The starting design is an 84-residue minibinder that lays its second and third helices against large ribosomal subunit protein bL12.

Target sequence: MADLKQFAEQLVNLTVKEVNELATILKDEYGIEPAAAAVVVAAGGGDGAAEEAQTEFTVVLKDAGASKLAVVKLVKELTGLGLKEAKDVVDGAPSNVKEGVSKEEAEGLKKSLEEAGATVELK

Starting design: SEYFMNFLLSKIENEELRRLAREVLDKMLRREDREEEEFIRDEKRKGLSEEGEREVREFYEETRLLIIEVIYLVFKIVERRLNN

Predicted complex (target, then binder):
């Protein structure tokens, strides 16, 4: 009880990315998935960084091209960021979109981003 | 989304937890509303189309629904542990 006010303040300060991460934790640990969270389940993709050293590919957005909003949409879906933060990533290209993914996943992401008009590099 | 929020909050039986959940949601959702309007205003200066505006508003609505459900679930978990 005494900690509830501090707990509430911590919740208020969560970012959209952190809310997405919390949704993934709730699904993984409690088997609960919010109905509205047809949320990019891939937002929890950060867990790959804690696992195998084999996943060493980084998807780098080099340039967004002419269709920035389409690229921003994909970046938002891939990162779990809020829309404003995803746009900042796109505007700040060259920027890392996703790290520590398998070759197969990285190639799929590269293809999707290139279809939206972006220039993408795998490192 | 106000209807959905009120429905879920009614499922929190502990009055103090329900009050805290509403306070948290009110603050988080107001922040999203402000960010949405700022984003759209700034993009309109750059030529955002009406179709693009609809897409942006849909993205923010999805985010608000996510926030509502996640916060609800967190408070229900807290309520369950306090009843133990």
């Amino acid at each position: 009880m005494a900690d509830l006010k501090q707990f509430a303040e911590q919740l208020v300060n969560l970012t959209v990315k952190e809310v997405n991460e919390l949704a993934t934790i709730l699904k993984d640990e409690y088997g609960i998935e919010p109905a509205a969270a047809a949320v990019v389940v891939a937002a929890g993709g950060g867990d790959g960084a804690a696992e195998e050293a084999q996943t060493e590919f980084t998807v780098v957005l080099k340039d967004a091209g002419a269709s920035k909003l389409a690229v921003v949409k994909l970046v938002k879906e891939l990162t779990g960021l809020g829309l404003k933060e995803a746009k900042d990533v796109v505007d700040g290209a060259p920027s890392n979109v996703k790290e520590g993914v398998s070759k197969e996943e990285a190639e799929g992401l590269k293809k999707s981003l290139e279809e939206a008009g972006a220039t993408v590099e795998l490192k | 989304s106000e209807y959905f929020m009120n429905f879920l909050l009614s499922k929190i039986e502990n009055e103090e937890l329900r009050r805290l959940a509403r306070e948290v949601l009110d603050k988080m959702l107001r922040r999203e509303d402000r960010e949405e309007e700022e984003f759209i205003r700034d993009e309109k200066r750059k030529g955002l189309s009406e179709e693009g505006e609809r897409e942006v508003r849909e993205f923010y609505e999805e985010t608000r629904l996510l926030i509502i459900e996640v916060i609800y679930l967190v408070f229900k978990i807290v309520e369950r542990r306090l009843n133990n």

The binder spans two regions of the target. Its Leu20, Val24, Met28, Val70, Val74 and Phe75 meet a largely hydrophobic surface on the target's N-terminal helices, while its Leu66 and Glu69 reach a nearby alanine-rich loop. In the second region, binder Phe39, Phe59 and Tyr60 gather around target Leu83, which sits among several lysines.

Every structure and outcome described here comes from computation, with nothing measured in an experiment. Each design mutates the current lead, meaning the best-ranked binder so far, and is compared with it.

## Design 1: T63E/L73G

The mutations T63E/L73G, both in helix 3, give a design that ranks better than the start. Binder Thr63 touches only target Val16. Glu63 keeps that contact, reaches target Gly82, forms a salt bridge with Lys76 and hydrogen-bonds to the backbone of Leu83. Binder Gly73, meanwhile, gives up most of the leucine's packing against target Leu26, Ile32 and Pro34.

The new polar contacts plausibly outweigh the lost packing, though neither mutation is tested alone. Both carry forward into the current lead.

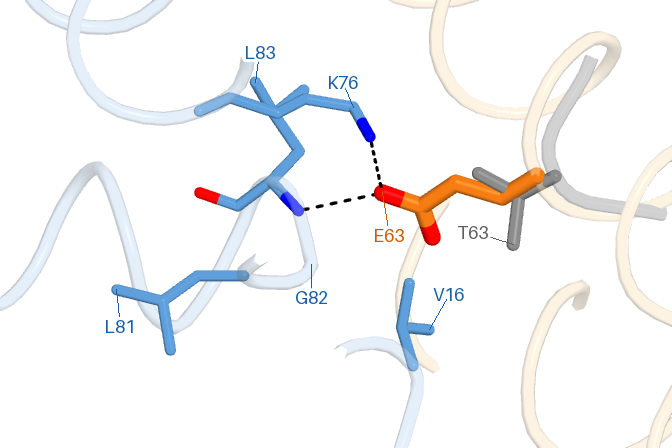
T63E beside target Val16, Lys76, Gly82 and Leu83, with the old side chain in gray, the new one in orange and target residues in blue. Here and below, any dashes link polar atoms that lie close in one sampled model; some don't hold up in repeat predictions, and the text doesn't count them.

## Design 2: E16A/E43R

With E16A/E43R in helix 2, the design ranks far worse and is dropped. In the current lead, binder Glu16 makes no lasting contact with the target, while Glu43 forms a salt bridge with target Lys87. The variant cannot be placed reliably, so its contacts are unknown. A likely problem is the charge reversal, which puts an arginine opposite a lysine.

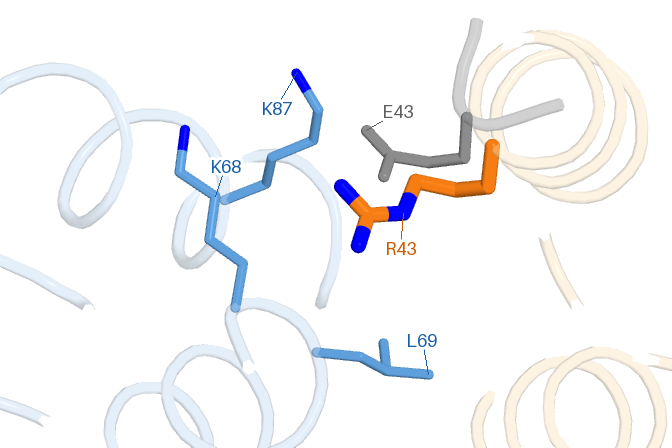
E43R with target Lys68, Leu69 and Lys87.

## Design 3: L66R/I77L

L66R/I77L ranks far worse than the current lead. Binder Leu66, in helix 3, rests against target Val19, Asn20 and Ala37, and arginine trades that packing for a hydrogen bond to Asn20. Nearby, binder Glu69 loses its hydrogen bond to the backbone of target Ala35. Binder Leu77 meets target Tyr30 and Ile32 just as isoleucine does, so suspicion falls mainly on position 66.

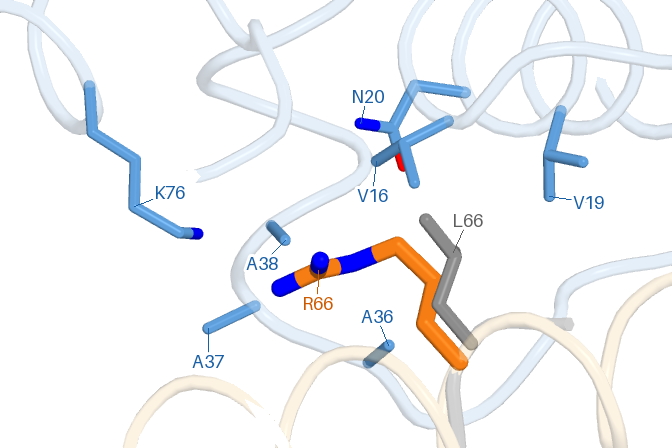
L66R among target Val16, Val19, Asn20, Ala36 and Ala37.

## Design 4: K76Y

The single mutation K76Y leaves the ranking about the same. The binder's own Lys76, in helix 3, has no consistent partner on the target, whereas tyrosine reaches target Ile32. This extra contact with a loop appears to add little, and the mutation is not kept.

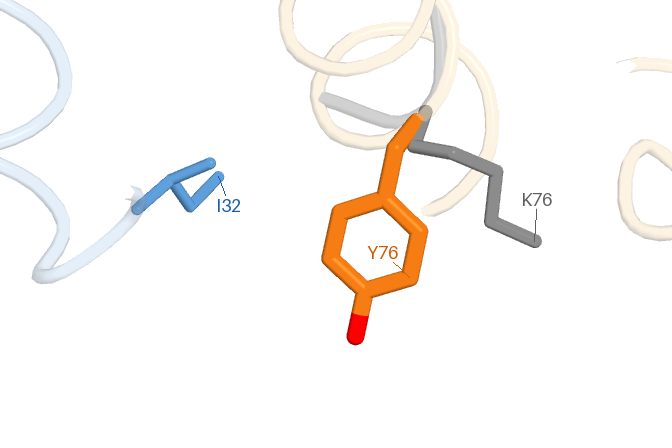
K76Y next to target Ile32.

## Design 5: L66R

On its own, L66R ranks far worse. Where the leucine sits against target Val19, Asn20 and Ala37, the arginine variant yields no trustworthy arrangement of the complex. This mutation is therefore enough to do serious damage without I77L, probably because a long, charged side chain suits this mostly nonpolar spot poorly.

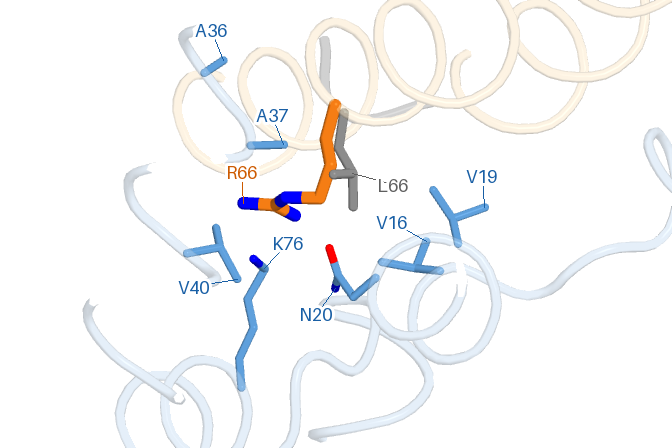
L66R with target Val19, Asn20, Ala37 and Val40.

## Design 6: R31I/E69V

Swapping two charged residues for hydrophobic ones, R31I/E69V ranks worse. Binder Arg31, in helix 2, hydrogen-bonds to the backbone of target Val12 and Leu14, but isoleucine only grazes Val12. Binder Glu69, in helix 3, lies along target Pro34, Ala35 and Ala36 and bonds to the backbone of both alanines. Valine retains just the Pro34 contact.

Neither new side chain can form hydrogen bonds, which may explain the decline. The current lead stands.

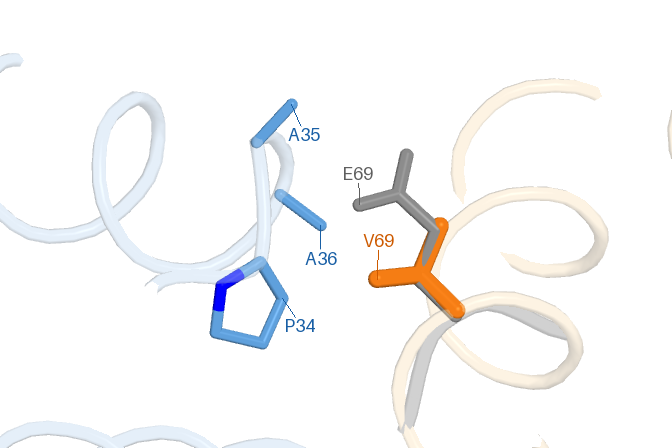
E69V beside target Pro34, Ala35 and Ala36.

## Design 7: V24Y

V24Y produces a design that ranks far worse. In the current lead, binder Val24 projects from helix 2 onto target Ala8, Leu11 and Val12. With tyrosine there, no dependable model of the complex emerges. Closely packed helices leave little spare room, so the aromatic ring is probably too large.

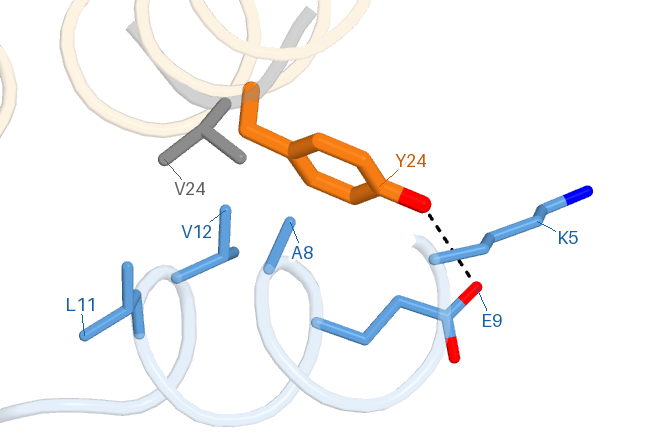
V24Y facing target Ala8, Leu11 and Val12.

## Design 8: Y60L/F75Q

The helix 3 pair Y60L/F75Q ranks far worse. Binder position 60 contacts target Leu83 as either tyrosine or leucine. Binder Phe75, however, lies against target Phe7 and Leu11, which glutamine hardly reaches. Elsewhere, packing is lost between binder Leu20 and target Leu4, and between binder Glu63 and target Lys76. Putting a polar amide on a hydrophobic patch looks like the larger cost, although Y60L may contribute.

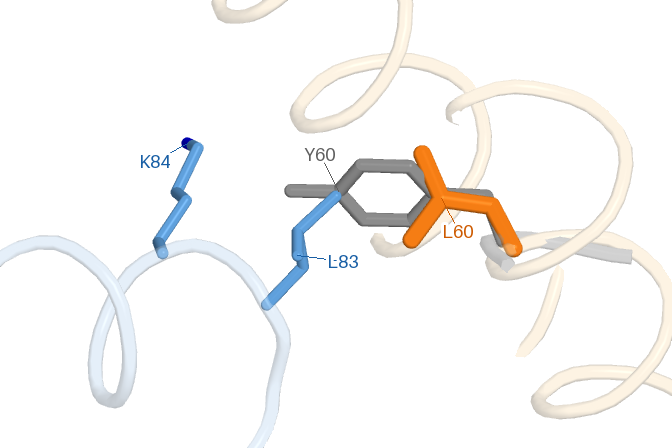
Y60L with target Leu83 and Lys84.

## Design 9: F39Y

F39Y adds a hydroxyl group in helix 2, and the design ranks better. Binder Phe39 contacts target Leu83, Lys84 and Lys87. Tyrosine keeps Leu83 and Lys87 and shows no new hydrogen bond, so its own contacts do not explain the gain.

The benefit may be indirect. Salt bridges appear from binder Asp42 to target Lys87 and from binder Glu43 to target Lys68, although Asp42 also comes near the like-charged target Asp91 and some packing elsewhere is lost. Tyr39 joins Glu63 and Gly73 in the current lead.

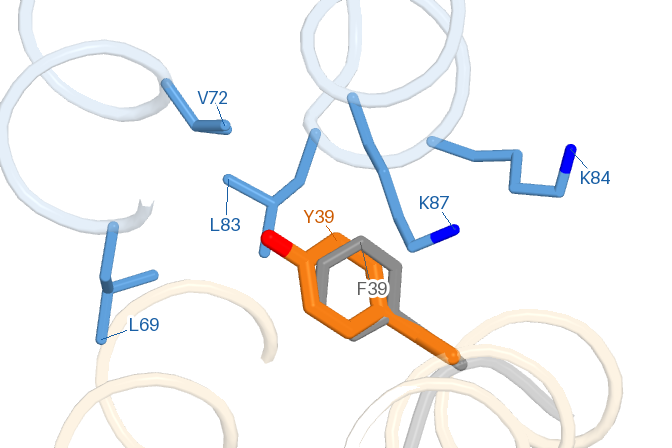
F39Y among target Leu69, Val72, Leu83, Lys84 and Lys87.

## Design 10: F59I/V74A

F59I/V74A shrinks two side chains in helix 3 and ranks better. Binder Phe59 contacts target Leu69, Lys73 and Leu83, and isoleucine exchanges Leu69 for Lys76. Binder Val74 sits against target Phe7, Leu11 and Leu22, while alanine merely brushes Phe7 and Leu26.

Elsewhere, binder Val56 gains contact with target Leu83 and binder Ile67 with target Val19, while the binder's Asp42 salt bridge disappears. Smaller side chains may let the helix settle more comfortably, but the credit cannot be divided between them. Both enter the current lead.

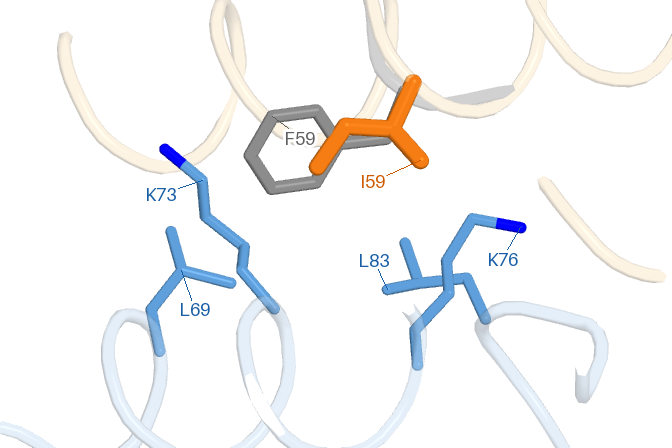
F59I with target Leu69, Lys73, Lys76 and Leu83.

## Design 11: E63F/E69I

Introducing E63F/E69I makes the design rank far worse. In the current lead, binder Glu63 pairs with target Lys76 and the Leu83 backbone, and binder Glu69 bonds to the backbone of target Ala35. The variant's position on the target is too uncertain to read contacts from. Still, hydrophobic side chains can supply none of those polar interactions, which is a likely reason for the fall.

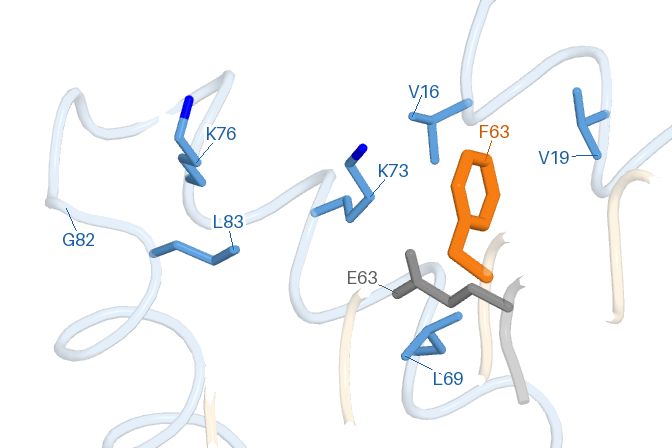
E63F near target Val16, Lys76, Gly82 and Leu83.

## Design 12: E63S/L66F

Together, E63S/L66F rank far worse. Binder Ser63 only skims target Val16, without glutamate's salt bridge or backbone hydrogen bond. Binder Phe66 keeps leucine's contacts with target Val19 and Ala37 and adds Asn20, Ala23 and Ala36. Salt bridges to target Lys68 and Asp91 also disappear. The wider packing does not seem to make up for the lost polar interactions, and the larger ring may carry a cost of its own.

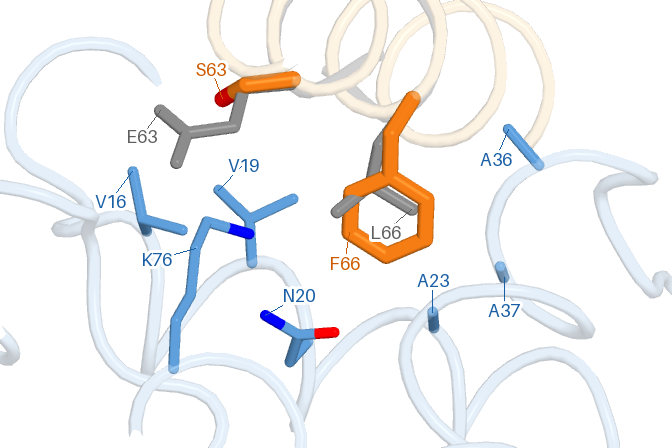
L66F and E63S with target Val16, Val19, Asn20, Ala23, Ala37 and Lys76.

## Design 13: Y60E/L66F

The design carrying Y60E/L66F ranks worse. Binder Glu60 still touches target Leu83, but brings a charge to that hydrophobic side chain. Binder Phe66 meets target Val19, Asn20 and Ala23 and lacks leucine's contact with Ala37.

Although binder Glu63 is unchanged, it loses its packing against target Lys76 and Gly82 and its hydrogen bond to the Leu83 backbone. Either mutation could be disturbing this residue, which lies between them on helix 3.

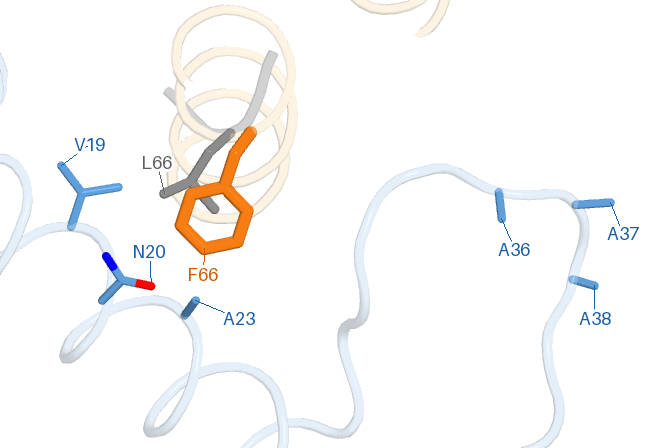
L66F beside target Val19, Asn20, Ala23 and Ala37.

## Design 14: G52V/V70F

Enlarging two helix 3 residues with G52V/V70F gives a design that ranks worse. Binder Val52 makes fuller contact with target Leu69 than glycine does. Binder Phe70 adds target Leu11, Leu14 and Leu26 to valine's partners, Val19, Leu22 and Ala23.

Some polar contacts appear elsewhere too, but binder Val56, Leu66 and Ile67 lose touch with target Leu83, Ala37 and Val19, respectively. The added bulk may prop the helix away from the target, gaining local contacts at its neighbors' expense.

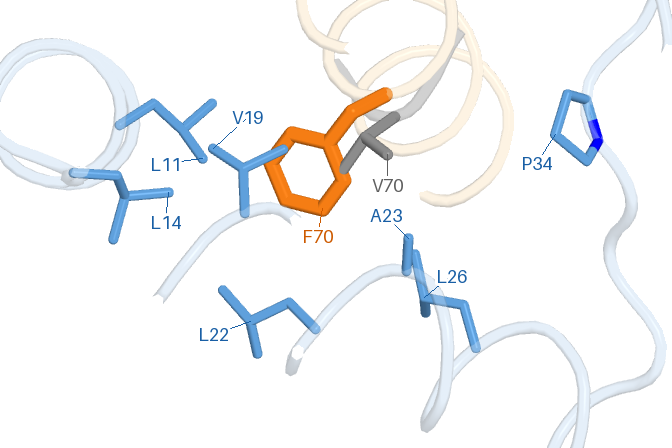
V70F among target Leu11, Leu14, Val19, Leu22, Ala23 and Leu26.

## Design 15: Y39F/L66K

Y39F/L66K ranks far worse than the current lead. Binder Phe39 touches the same target residues as tyrosine: Leu83, Lys84 and Lys87. Binder Lys66 makes only glancing contact with target Val19, Asn20 and Ala23, in place of leucine's packing against Val19 and Ala37.

The salt bridge between binder Glu43 and target Lys68, which arrives with Tyr39, is also lost. Both mutations may hurt, since one undoes an earlier gain and the other again puts a positive charge at position 66.

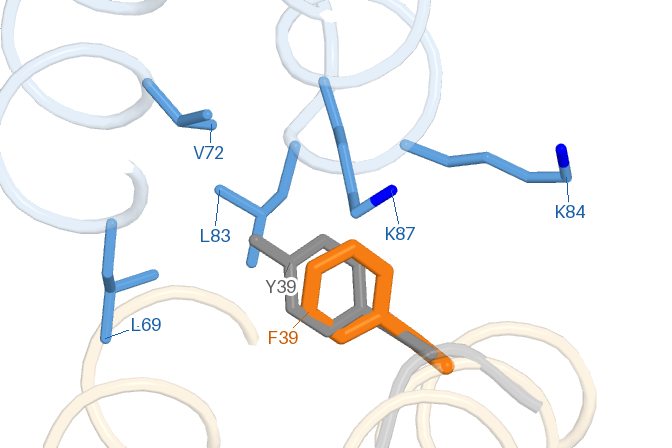
Y39F with target Leu83, Lys84 and Lys87.

## Design 16: E32Q/E63K

With E32Q/E63K, the design ranks far worse. Binder Glu32, in helix 2, has only a faint contact with target Val16 to lose, whereas Glu63 holds the salt bridge to target Lys76. No convincing placement is found for the variant. Repulsion between the new lysine and target Lys76 is a reasonable guess at the cause.

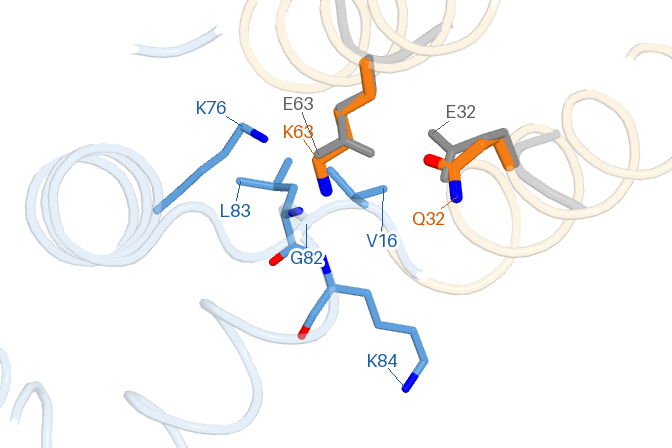
E63K and E32Q, laid onto the current lead's pose, with target Val16, Lys76, Gly82, Leu83 and Lys84.

## Design 17: E32N/A74F

The combination E32N/A74F ranks worse. Binder Asn32 grazes target Val16 much as glutamate does. Binder Phe74 presses against target Leu11, where alanine only brushes Phe7 and Leu26. At the same time, binder Phe75 and Val78 lose target Phe7, and binder Leu17 loses target Leu4. As in design 14, a large ring may be displacing the packing around it.

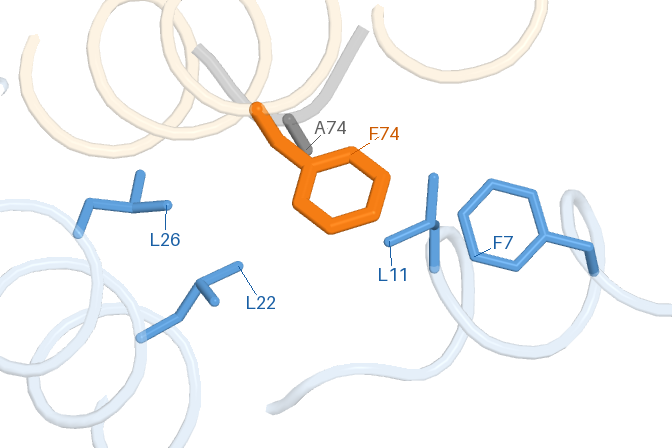
A74F facing target Phe7, Leu11, Leu22 and Leu26.

## Design 18: E43L/E63D

E43L/E63D ranks worse and is not kept. Binder Glu43 forms salt bridges with target Lys68 and Lys87, while leucine finds no stable partner. Binder Asp63 preserves the salt bridge to target Lys76 but loses glutamate's packing and its hydrogen bond to the Leu83 backbone. Aspartate is one carbon shorter, suggesting that reach matters along with charge, though its effect cannot be separated from that of E43L.

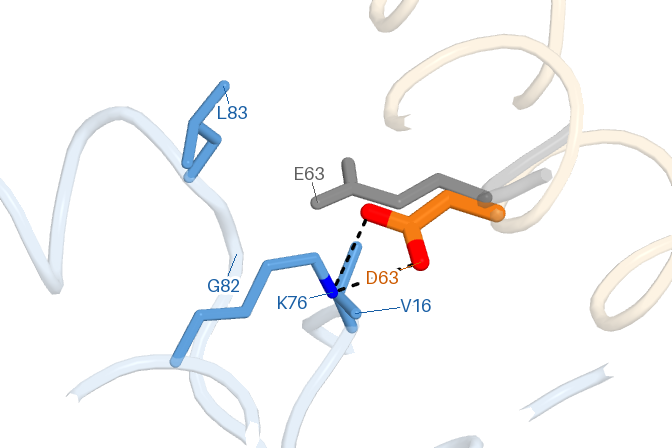
E63D with target Val16, Lys76, Gly82 and Leu83.

## The resulting binder

The best design overall is design 10, which carries F39Y/F59I/T63E/L73G/V74A. It ranks far better than the start, and its interface is predicted with confidence.

Final sequence: SEYFMNFLLSKIENEELRRLAREVLDKMLRREDREEEEYIRDEKRKGLSEEGEREVREIYEEERLLIIEVIYGAFKIVERRLNN

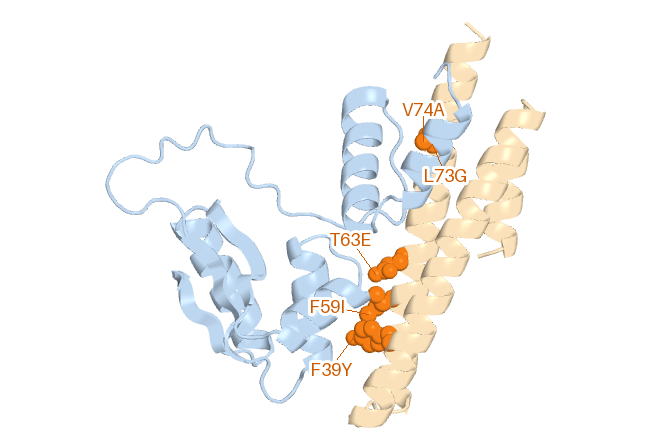
The whole final complex, with the target in pale blue, the binder in pale orange and the side chains that differ from the start as orange spheres.

## What this target wants

Against the target's N-terminal helices, the predictions favor hydrophobic side chains of the right size: binder Val24, Leu66, Val70 and Phe75, with small residues accepted at 73 and 74. Tyrosine at 24 and arginine at 66 each rank far worse alone. Designs with phenylalanine at 66, 70 or 74, lysine at 66 or glutamine at 75 also fall back, though always alongside a second mutation.

Around target Leu83, the predictions favor nonpolar packing from binder Tyr39, Ile59 and Tyr60, with acidic partners for the surrounding lysines. Binder Glu43 pairs with target Lys68 and Lys87, and binder Glu63 is long enough to reach both target Lys76 and the Leu83 backbone. Of these choices, only Tyr39 is supported by a single mutation.

Binder Arg31 and Glu69 complete the modelled interface with hydrogen bonds to the target's backbone. The predictions favor keeping these two polar, avoiding positive or hydrophobic residues at binder positions 43 and 63, and passing up extra bulk that costs neighboring residues their contacts.